# Mutating a nanobody against a class I SAM-dependent methyltransferase

The target was a class I SAM-dependent methyltransferase: MSQSQKNSAAPNEKLSFLESLARDVALVLKSLGGSAHQNVVIDCVAAMKRNRGEPVAPDLRNAVVEAFERYSQWFTRPFGEGSMRWALIAEPG

The starting nanobody, numbered sequentially like the target: EVQLVESGGGLVQPGRSLTLSCAASGFGFNDDFLGWYRQAPGKQRELVAAILGTHLFYIDSVRGRFTISRDNAKNSIYLQMNSLRPEDTALYYCARVDIDDGFPEQLSYWGQGTQVTVSS

Predicted starting complex, target first:
């Protein structure tokens, strides 16, 4: 067990949040056929969170983009840098 | 130019059904993201149901009660709402997401909405 995962107080809590968000993003992409514009994903994720009674922070857009970028083992930009379209290339385990 | 017109709202008792319609003019529907959103007083507009090609999205509180569908020949999408509850009370909008890369994050086209009120 890596000590850095447990002893990085603020980054560890943020990493747990981002992983949970990335899993919701992956579920949305899967439900939409594997790829979508990031604005569609953001709207779907926000709707999911509100429906579960979870808070939706004003910076959700930035968090979703960060989740896409940090979890590049699951997501890609099929049309390259500058495109707002993302695709699921592997499902979270 | 491009217009979206929602219709079919009304005042109904809990447990009843309504069918919302959204007709487009000035453009044809594609395999773009098409959705129904709602906004209750004092709340933010939220996505309720959407269709992308043959793929469907619903928030959990409406899954099994609401059905989104599309009729490309009539240039329309629909929302069948069954087993309506007071918490479904809202102004309902249909929208199309412009998926041309580089365009803004907002849905490009909105109608004026159709009011759904579920009340005893």
């Amino acid at each position: 067990m890596s000590q850095s995962q447990k002893n990085s107080a603020a980054p560890n809590e943020k990493l747990s949040f981002l992983e949970s968000l990335a899993r919701d993003v992956a579920l949305v992409l899967k439900s939409l056929g594997g790829s979508a514009h990031q604005n569609v994903v953001i709207d779907c994720v926000a709707a999911m969170k509100r429906n579960r009674g979870e808070p939706v922070a004003p910076d959700l857009r930035n968090a979703v983009v960060e989740a896409f970028e940090r979890y590049s083992q699951w997501f890609t930009r099929p049309f390259g840098e500058g495109s707002m379209r993302w695709a699921l290339i592997a499902e979270p385990g | 130019e491009v217009q979206l017109v929602e219709s079919g709202g009304g005042l109904v008792q809990p447990g009843r059904s309504l069918t919302l319609s959204c007709a487009a003019s000035g453009f044809g529907f594609n395999d773009d993201f098409l959705g129904w959103y709602r906004q209750a007083p004092g709340k933010q507009r939220e996505l309720v149901a959407a269709i992308l090609g043959t793929h469907l999205f619903y928030i959990d509180s409406v899954r099994g009660r609401f059905t989104i569908s599309r009729d490309n020949a009539k240039n329309s999408i629909y929302l069948q709402m069954n087993s309506l509850r007071p918490e479904d009370t809202a102004l309902y909008y249909c929208a199309r997401v412009d998926i041309d890369d580089g365009f803004p994050e907002q849905l490009s086209y909105w109608g004026q909405g159709t009011q759904v009120t579920v009340s005893s």

All structures and effects described here were computed predictions and may not reflect real binding.

1. With arginine in place of His55 in the binder's CDR2, the reference (the best design so far, initially the starting nanobody) was predicted to remain the better binder. Histidine had rested against target Leu32 and Gly33, whereas the mutant could not be placed reliably. A long, charged side chain may have suited this uncharged patch poorly.

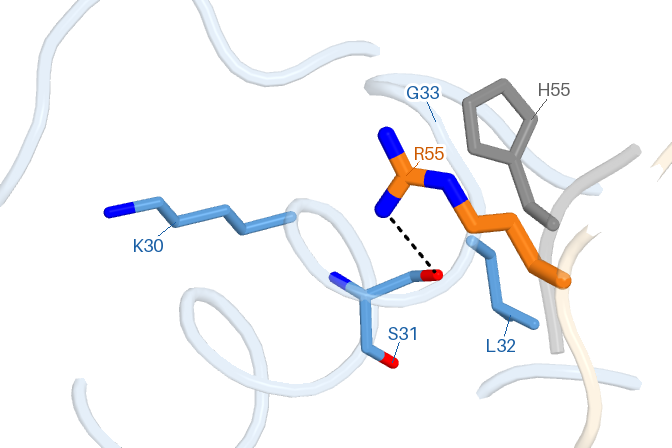
Arginine (orange) in place of His55 (gray), with target Lys30, Ser31, Leu32 and Gly33 in blue. Here and below, any dashes link polar atoms that lie close in one sampled model; the description keeps to bonds found in a majority of the models.

2. Consider leucine in place of Phe57 in CDR2, which greatly worsened predicted binding. The ring had covered Cys44, Ala47 and Met48 on a target helix. No dependable complex emerged with leucine, perhaps because it was too small to span this hydrophobic surface.

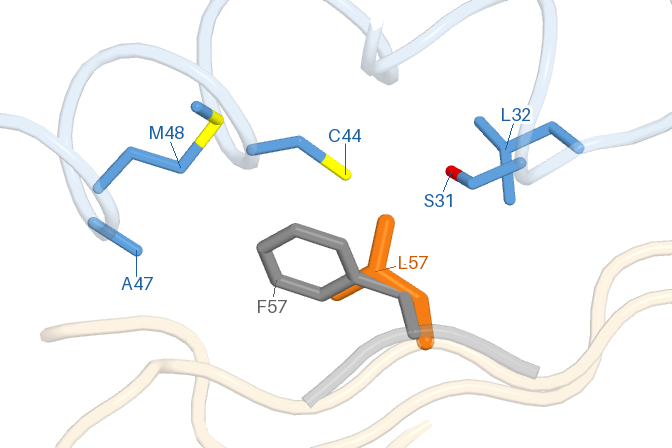
Leucine in place of Phe57, overlaid on the reference pose, with target Cys44, Ala47 and Met48.

3. The next design had leucine in place of Phe33 in CDR1; relative to the reference, modelled binding deteriorated. Phenylalanine had packed against target Leu32, Val40 and Cys44. The mutant's position was uncertain, but the loss suggested that hydrophobicity alone was not enough here.

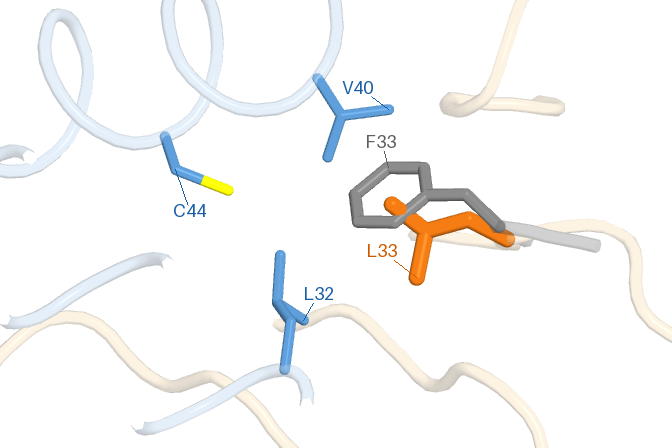
Leucine in place of Phe33, with target Leu32, Val40 and Cys44.

4. With tyrosine in place of Phe57 and asparagine in place of Ile59, both in CDR2, the reference was predicted to be by far the better binder. Ile59 had lain against target Ala47 and Asn51, next to the Phe57 patch. Both mutations added polarity to largely nonpolar packing, a plausible cost, although neither could be blamed individually and the new contacts were unresolved.

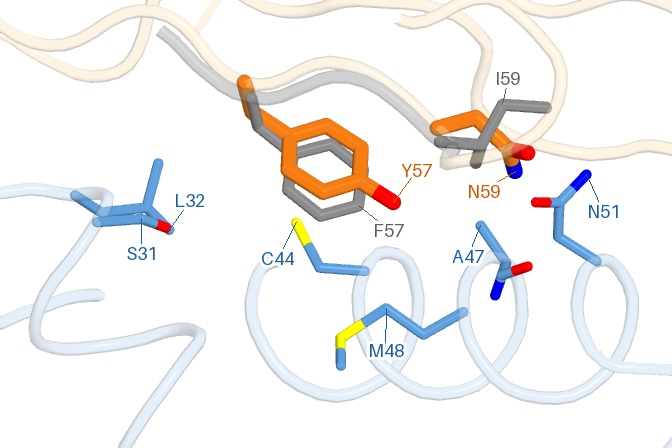
Tyrosine in place of Phe57 and asparagine in place of Ile59, overlaid on the reference pose, with target Cys44, Ala47, Met48 and Asn51.

5. Consider methionine in place of His55, which sharply weakened computed binding. The packing on target Leu32 and Gly33 gave way to an uncertain arrangement. A flexible chain was apparently a poor substitute for histidine's compact, polar ring.

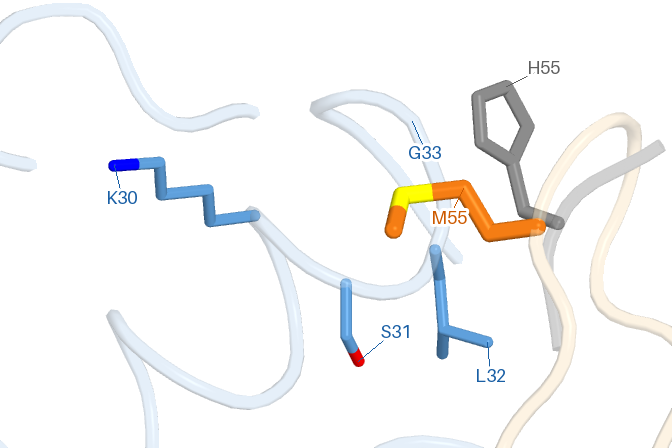
Methionine in place of His55, overlaid on the reference pose, with target Lys30 through Gly33.

6. This design paired phenylalanine in place of His55 with isoleucine in place of Asp101 in CDR3; predicted binding fell far below the reference. Asp101 had only grazed target Phe79 and Ser83. Phenylalanine offered target Leu32 and Gly33 a ring without histidine's nitrogens, which may have mattered, but no reliable structure emerged and the two effects could not be separated.

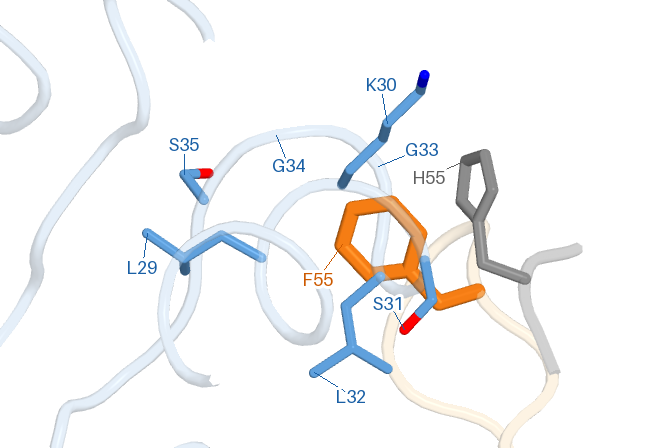
Phenylalanine in place of His55, overlaid on the reference pose, with target Leu29 through Ser35.

7. With valine in place of Phe33, the reference was expected to be much the better binder. The mutant had no well-defined placement. Valine fared worse than leucine had, consistent with a need for bulk to reach across target Leu32, Val40 and Cys44.

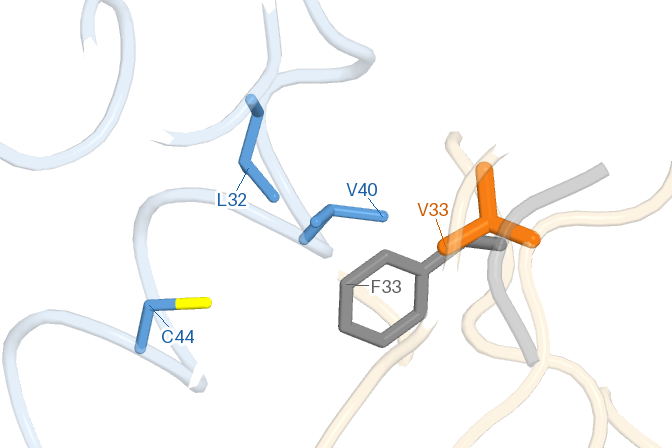
Valine in place of Phe33, overlaid on the reference pose, with target Leu32, Val40 and Cys44.

8. Consider leucine in place of His55, which made predicted binding much worse. Leucine might have seemed a natural partner for target Leu32, yet no convincing complex formed. As with methionine, histidine's flat shape or polarity may have counted for more than added hydrophobicity.

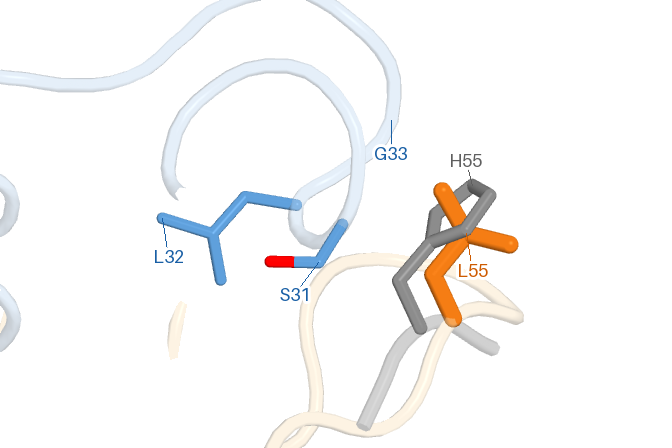
Leucine in place of His55, with target Ser31, Leu32 and Gly33.

9. Next came arginine in place of His55 with proline in place of Gln106 in CDR3; relative to the reference, computed binding declined. Gln106 had lacked a consistent target partner, and the mutant's contacts could not be established. The result resembled that of arginine alone, so losing histidine's packing could have been enough to explain it.

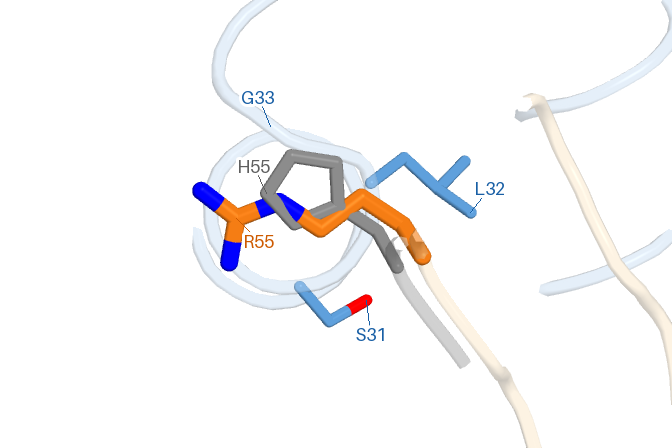
Arginine in place of His55, with target Ser31, Leu32 and Gly33.

10. With aspartate in place of Gln106, the reference was roughly matched in predicted binding. Aspartate formed a hydrogen bond to target Asn39 where glutamine had made no lasting contact. The bond may only have repaid the cost of drawing a charged group out of water, and the mutation was not kept.

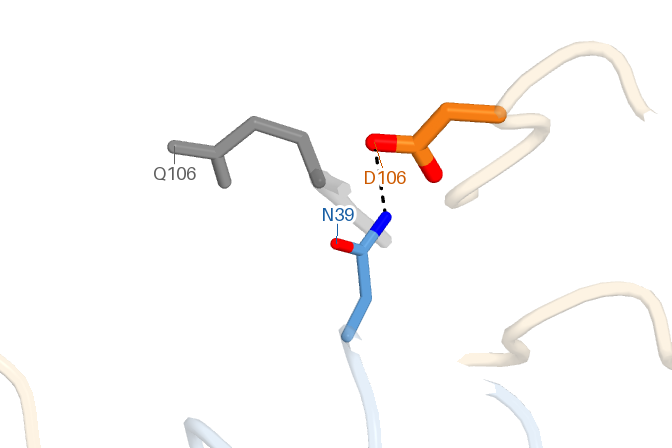
Aspartate in place of Gln106, with the reference overlaid on the new pose, beside target Asn39.

11. Consider tyrosine in place of Phe57 with arginine in place of Leu107 in CDR3, which together worsened modelled binding. Leu107 had not engaged the target consistently, and the new binding mode was unclear. Tyrosine's hydroxyl may have been unwelcome near target Cys44, Ala47 and Met48, but that mutation was never tested alone.

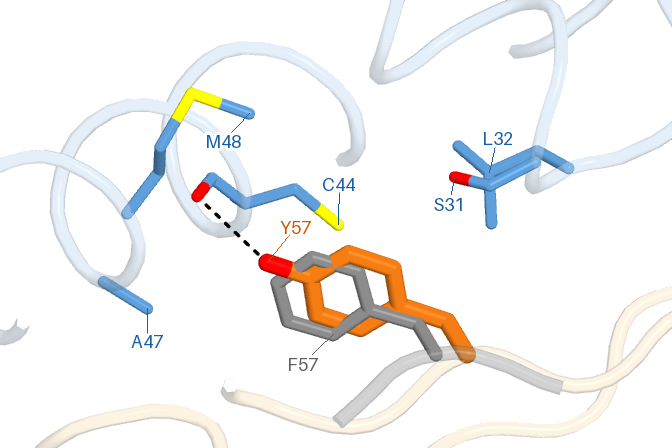
Tyrosine in place of Phe57, with target Cys44, Ala47 and Met48.

12. This design carried leucine in place of Ile59 and methionine in place of Phe103 in CDR3; relative to the reference, predicted binding deteriorated steeply. Phe103 had no regular target contact, and the mutant found no trustworthy fit. Altered branching may have spoiled the packing on target Ala47 and Asn51, or methionine may have disturbed CDR3.

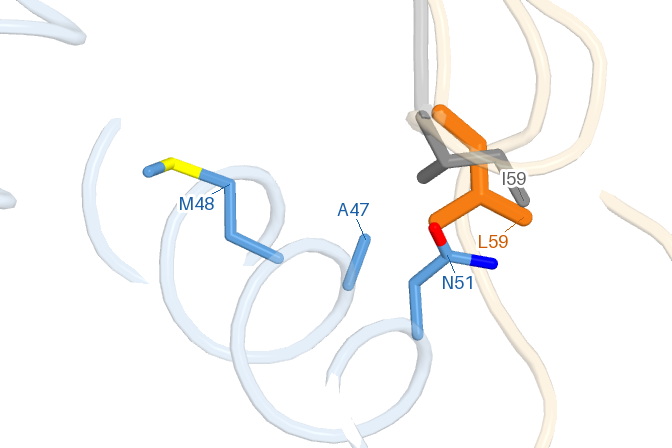
Leucine in place of Ile59, overlaid on the reference pose, with target Ala47, Met48 and Asn51.

13. With proline in place of Ile59, the reference was predicted to stay the better binder. The mutant's geometry was uncertain. Besides removing isoleucine's packing, proline may have distorted the neighbouring binder residues Asp60 and Ser61, whose backbones had hydrogen-bonded to target Asn51.

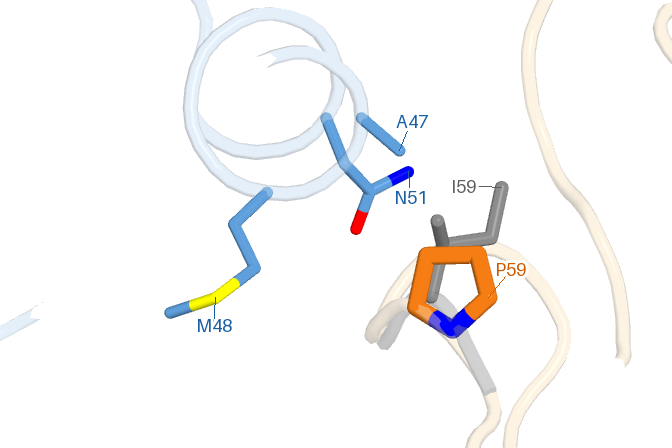
Proline in place of Ile59, overlaid on the reference pose, with target Ala47, Met48 and Asn51.

14. Consider asparagine in place of Asp101 with serine in place of Leu107, which left expected binding about the same. Aspartate's faint contact with target Phe79 and Ser83 disappeared, and neither new residue held on to the target. Both CDR3 positions seemed peripheral, and the reference stood.

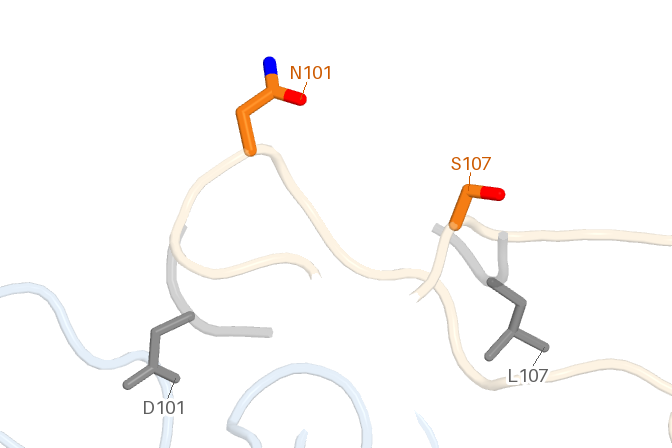
Asparagine in place of Asp101 and serine in place of Leu107, with the reference overlaid on the new pose.

15. The next design had aspartate in place of Gly102 in CDR3; relative to the reference, predicted binding improved. Neither residue touched the target consistently, so contacts did not explain the gain. Replacing flexible glycine may have narrowed the loop's range of shapes. This design became the reference.

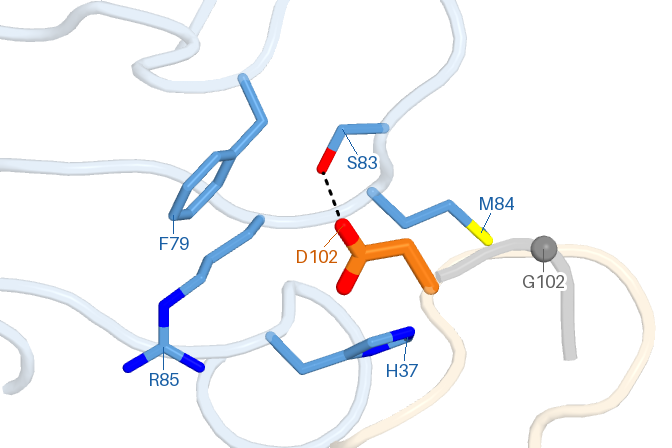
Aspartate in place of Gly102, with target His37, Phe79, Ser83, Met84 and Arg85.

16. With glutamine in place of Pro104 and tyrosine in place of Ser108, both in CDR3, the reference was outperformed in modelled binding. Neither old residue had a stable target partner. Gln104 now made a backbone hydrogen bond with target His37, while Tyr108 packed against target Asp43 and hydrogen-bonded to it. The inherited Asp102 also settled against target Phe79 and Arg85 and formed a backbone-to-backbone hydrogen bond with Met84. Removing proline may have let the loop rearrange while tyrosine extended its reach, but neither earned sole credit. Both were carried forward.

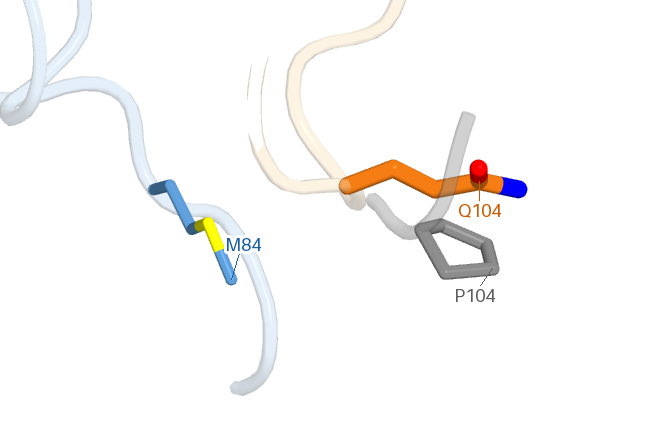
Glutamine in place of Pro104, with target Met84.

17. Consider histidine in place of Gln106, which made little difference to predicted binding. In the current reference, Gln106 lay against target His37 and Asn39, with a backbone hydrogen bond to the latter. Histidine kept the His37 packing and hydrogen-bonded to that residue instead, apparently an even trade. It was not retained.

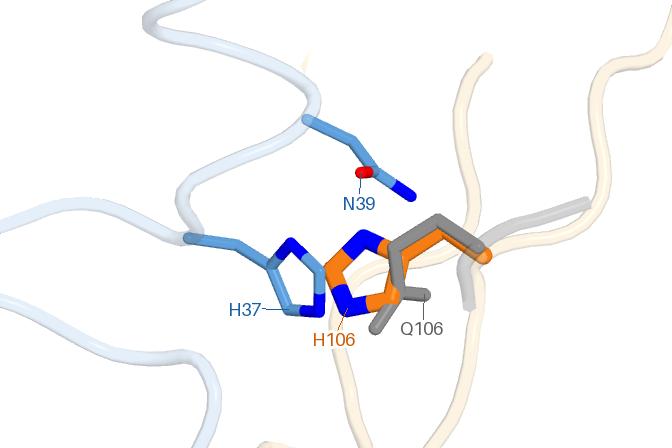
Histidine in place of Gln106, with target His37 and Asn39.

18. This design had proline in place of Gln106; relative to the reference, computed binding improved. Proline preserved the packing on target His37 and Asn39 but lost the backbone hydrogen bond. Elsewhere, binder Val97 regained contact with target Val40, and binder Phe103 met target Phe79. Proline's rigid ring may have held CDR3 in a favorable shape. The mutation was kept, although it had appeared in the poorer design 9, alongside Arg55 and an otherwise unchanged loop.

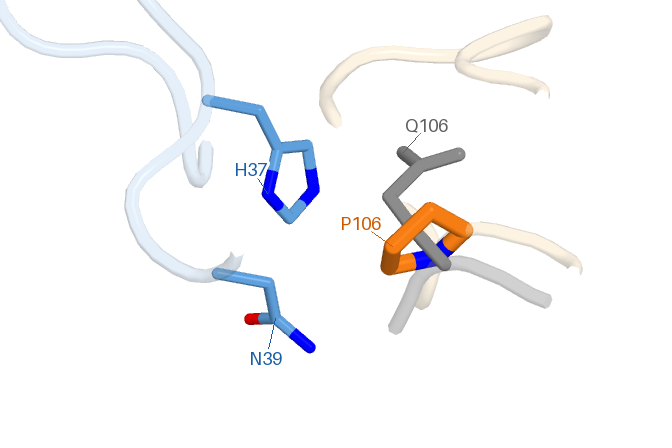
Proline in place of Gln106, with target His37 and Asn39.

Design 18 was the best overall, combining Asp102, Gln104, Pro106 and Tyr108, and was predicted to bind far better than the starting nanobody: EVQLVESGGGLVQPGRSLTLSCAASGFGFNDDFLGWYRQAPGKQRELVAAILGTHLFYIDSVRGRFTISRDNAKNSIYLQMNSLRPEDTALYYCARVDIDDDFQEPLYYWGQGTQVTVSS

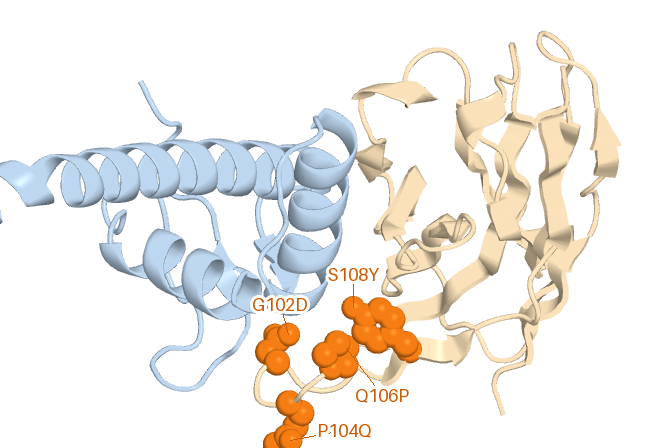
The final complex, with the target pale blue, the binder pale orange and the side chains that differ from the start as orange spheres.

Against the target's helical surface, the predictions favored large nonpolar rings: binder Phe33 on target Val40 and Cys44, and binder Phe57 on target Cys44 and Met48. They also favored the compact, polar His55 against target Leu32 and Gly33, and the branched Ile59 against target Ala47 and Asn51. The binder's framework, never varied, supplied hydrogen bonds from Tyr37 to target Asp43, from Gln44 to target Arg50, and from Asp60 and Ser61 to target Asn51.

In CDR3, the predictions favored an acidic Asp102, which ultimately formed a salt bridge with target Arg85, a rigid Pro106 against target His37 and Asn39, and the hydrogen-bonding Gln104 and Tyr108 together. In that loop, binder Phe103 covered target Phe79, Gly82 and Ser83, and binder Glu105 formed a salt bridge with target Arg61. The predictions disfavored smaller aliphatic residues at binder positions 33 and 57, every tested replacement of His55, and proline at 59. Tyrosine at 57 and leucine or asparagine at 59 were also suspect, though tested only in pairs. A new hydrogen bond alone did not ensure better predicted binding, and all the gains came from changing CDR3 while leaving CDR1 and CDR2 intact.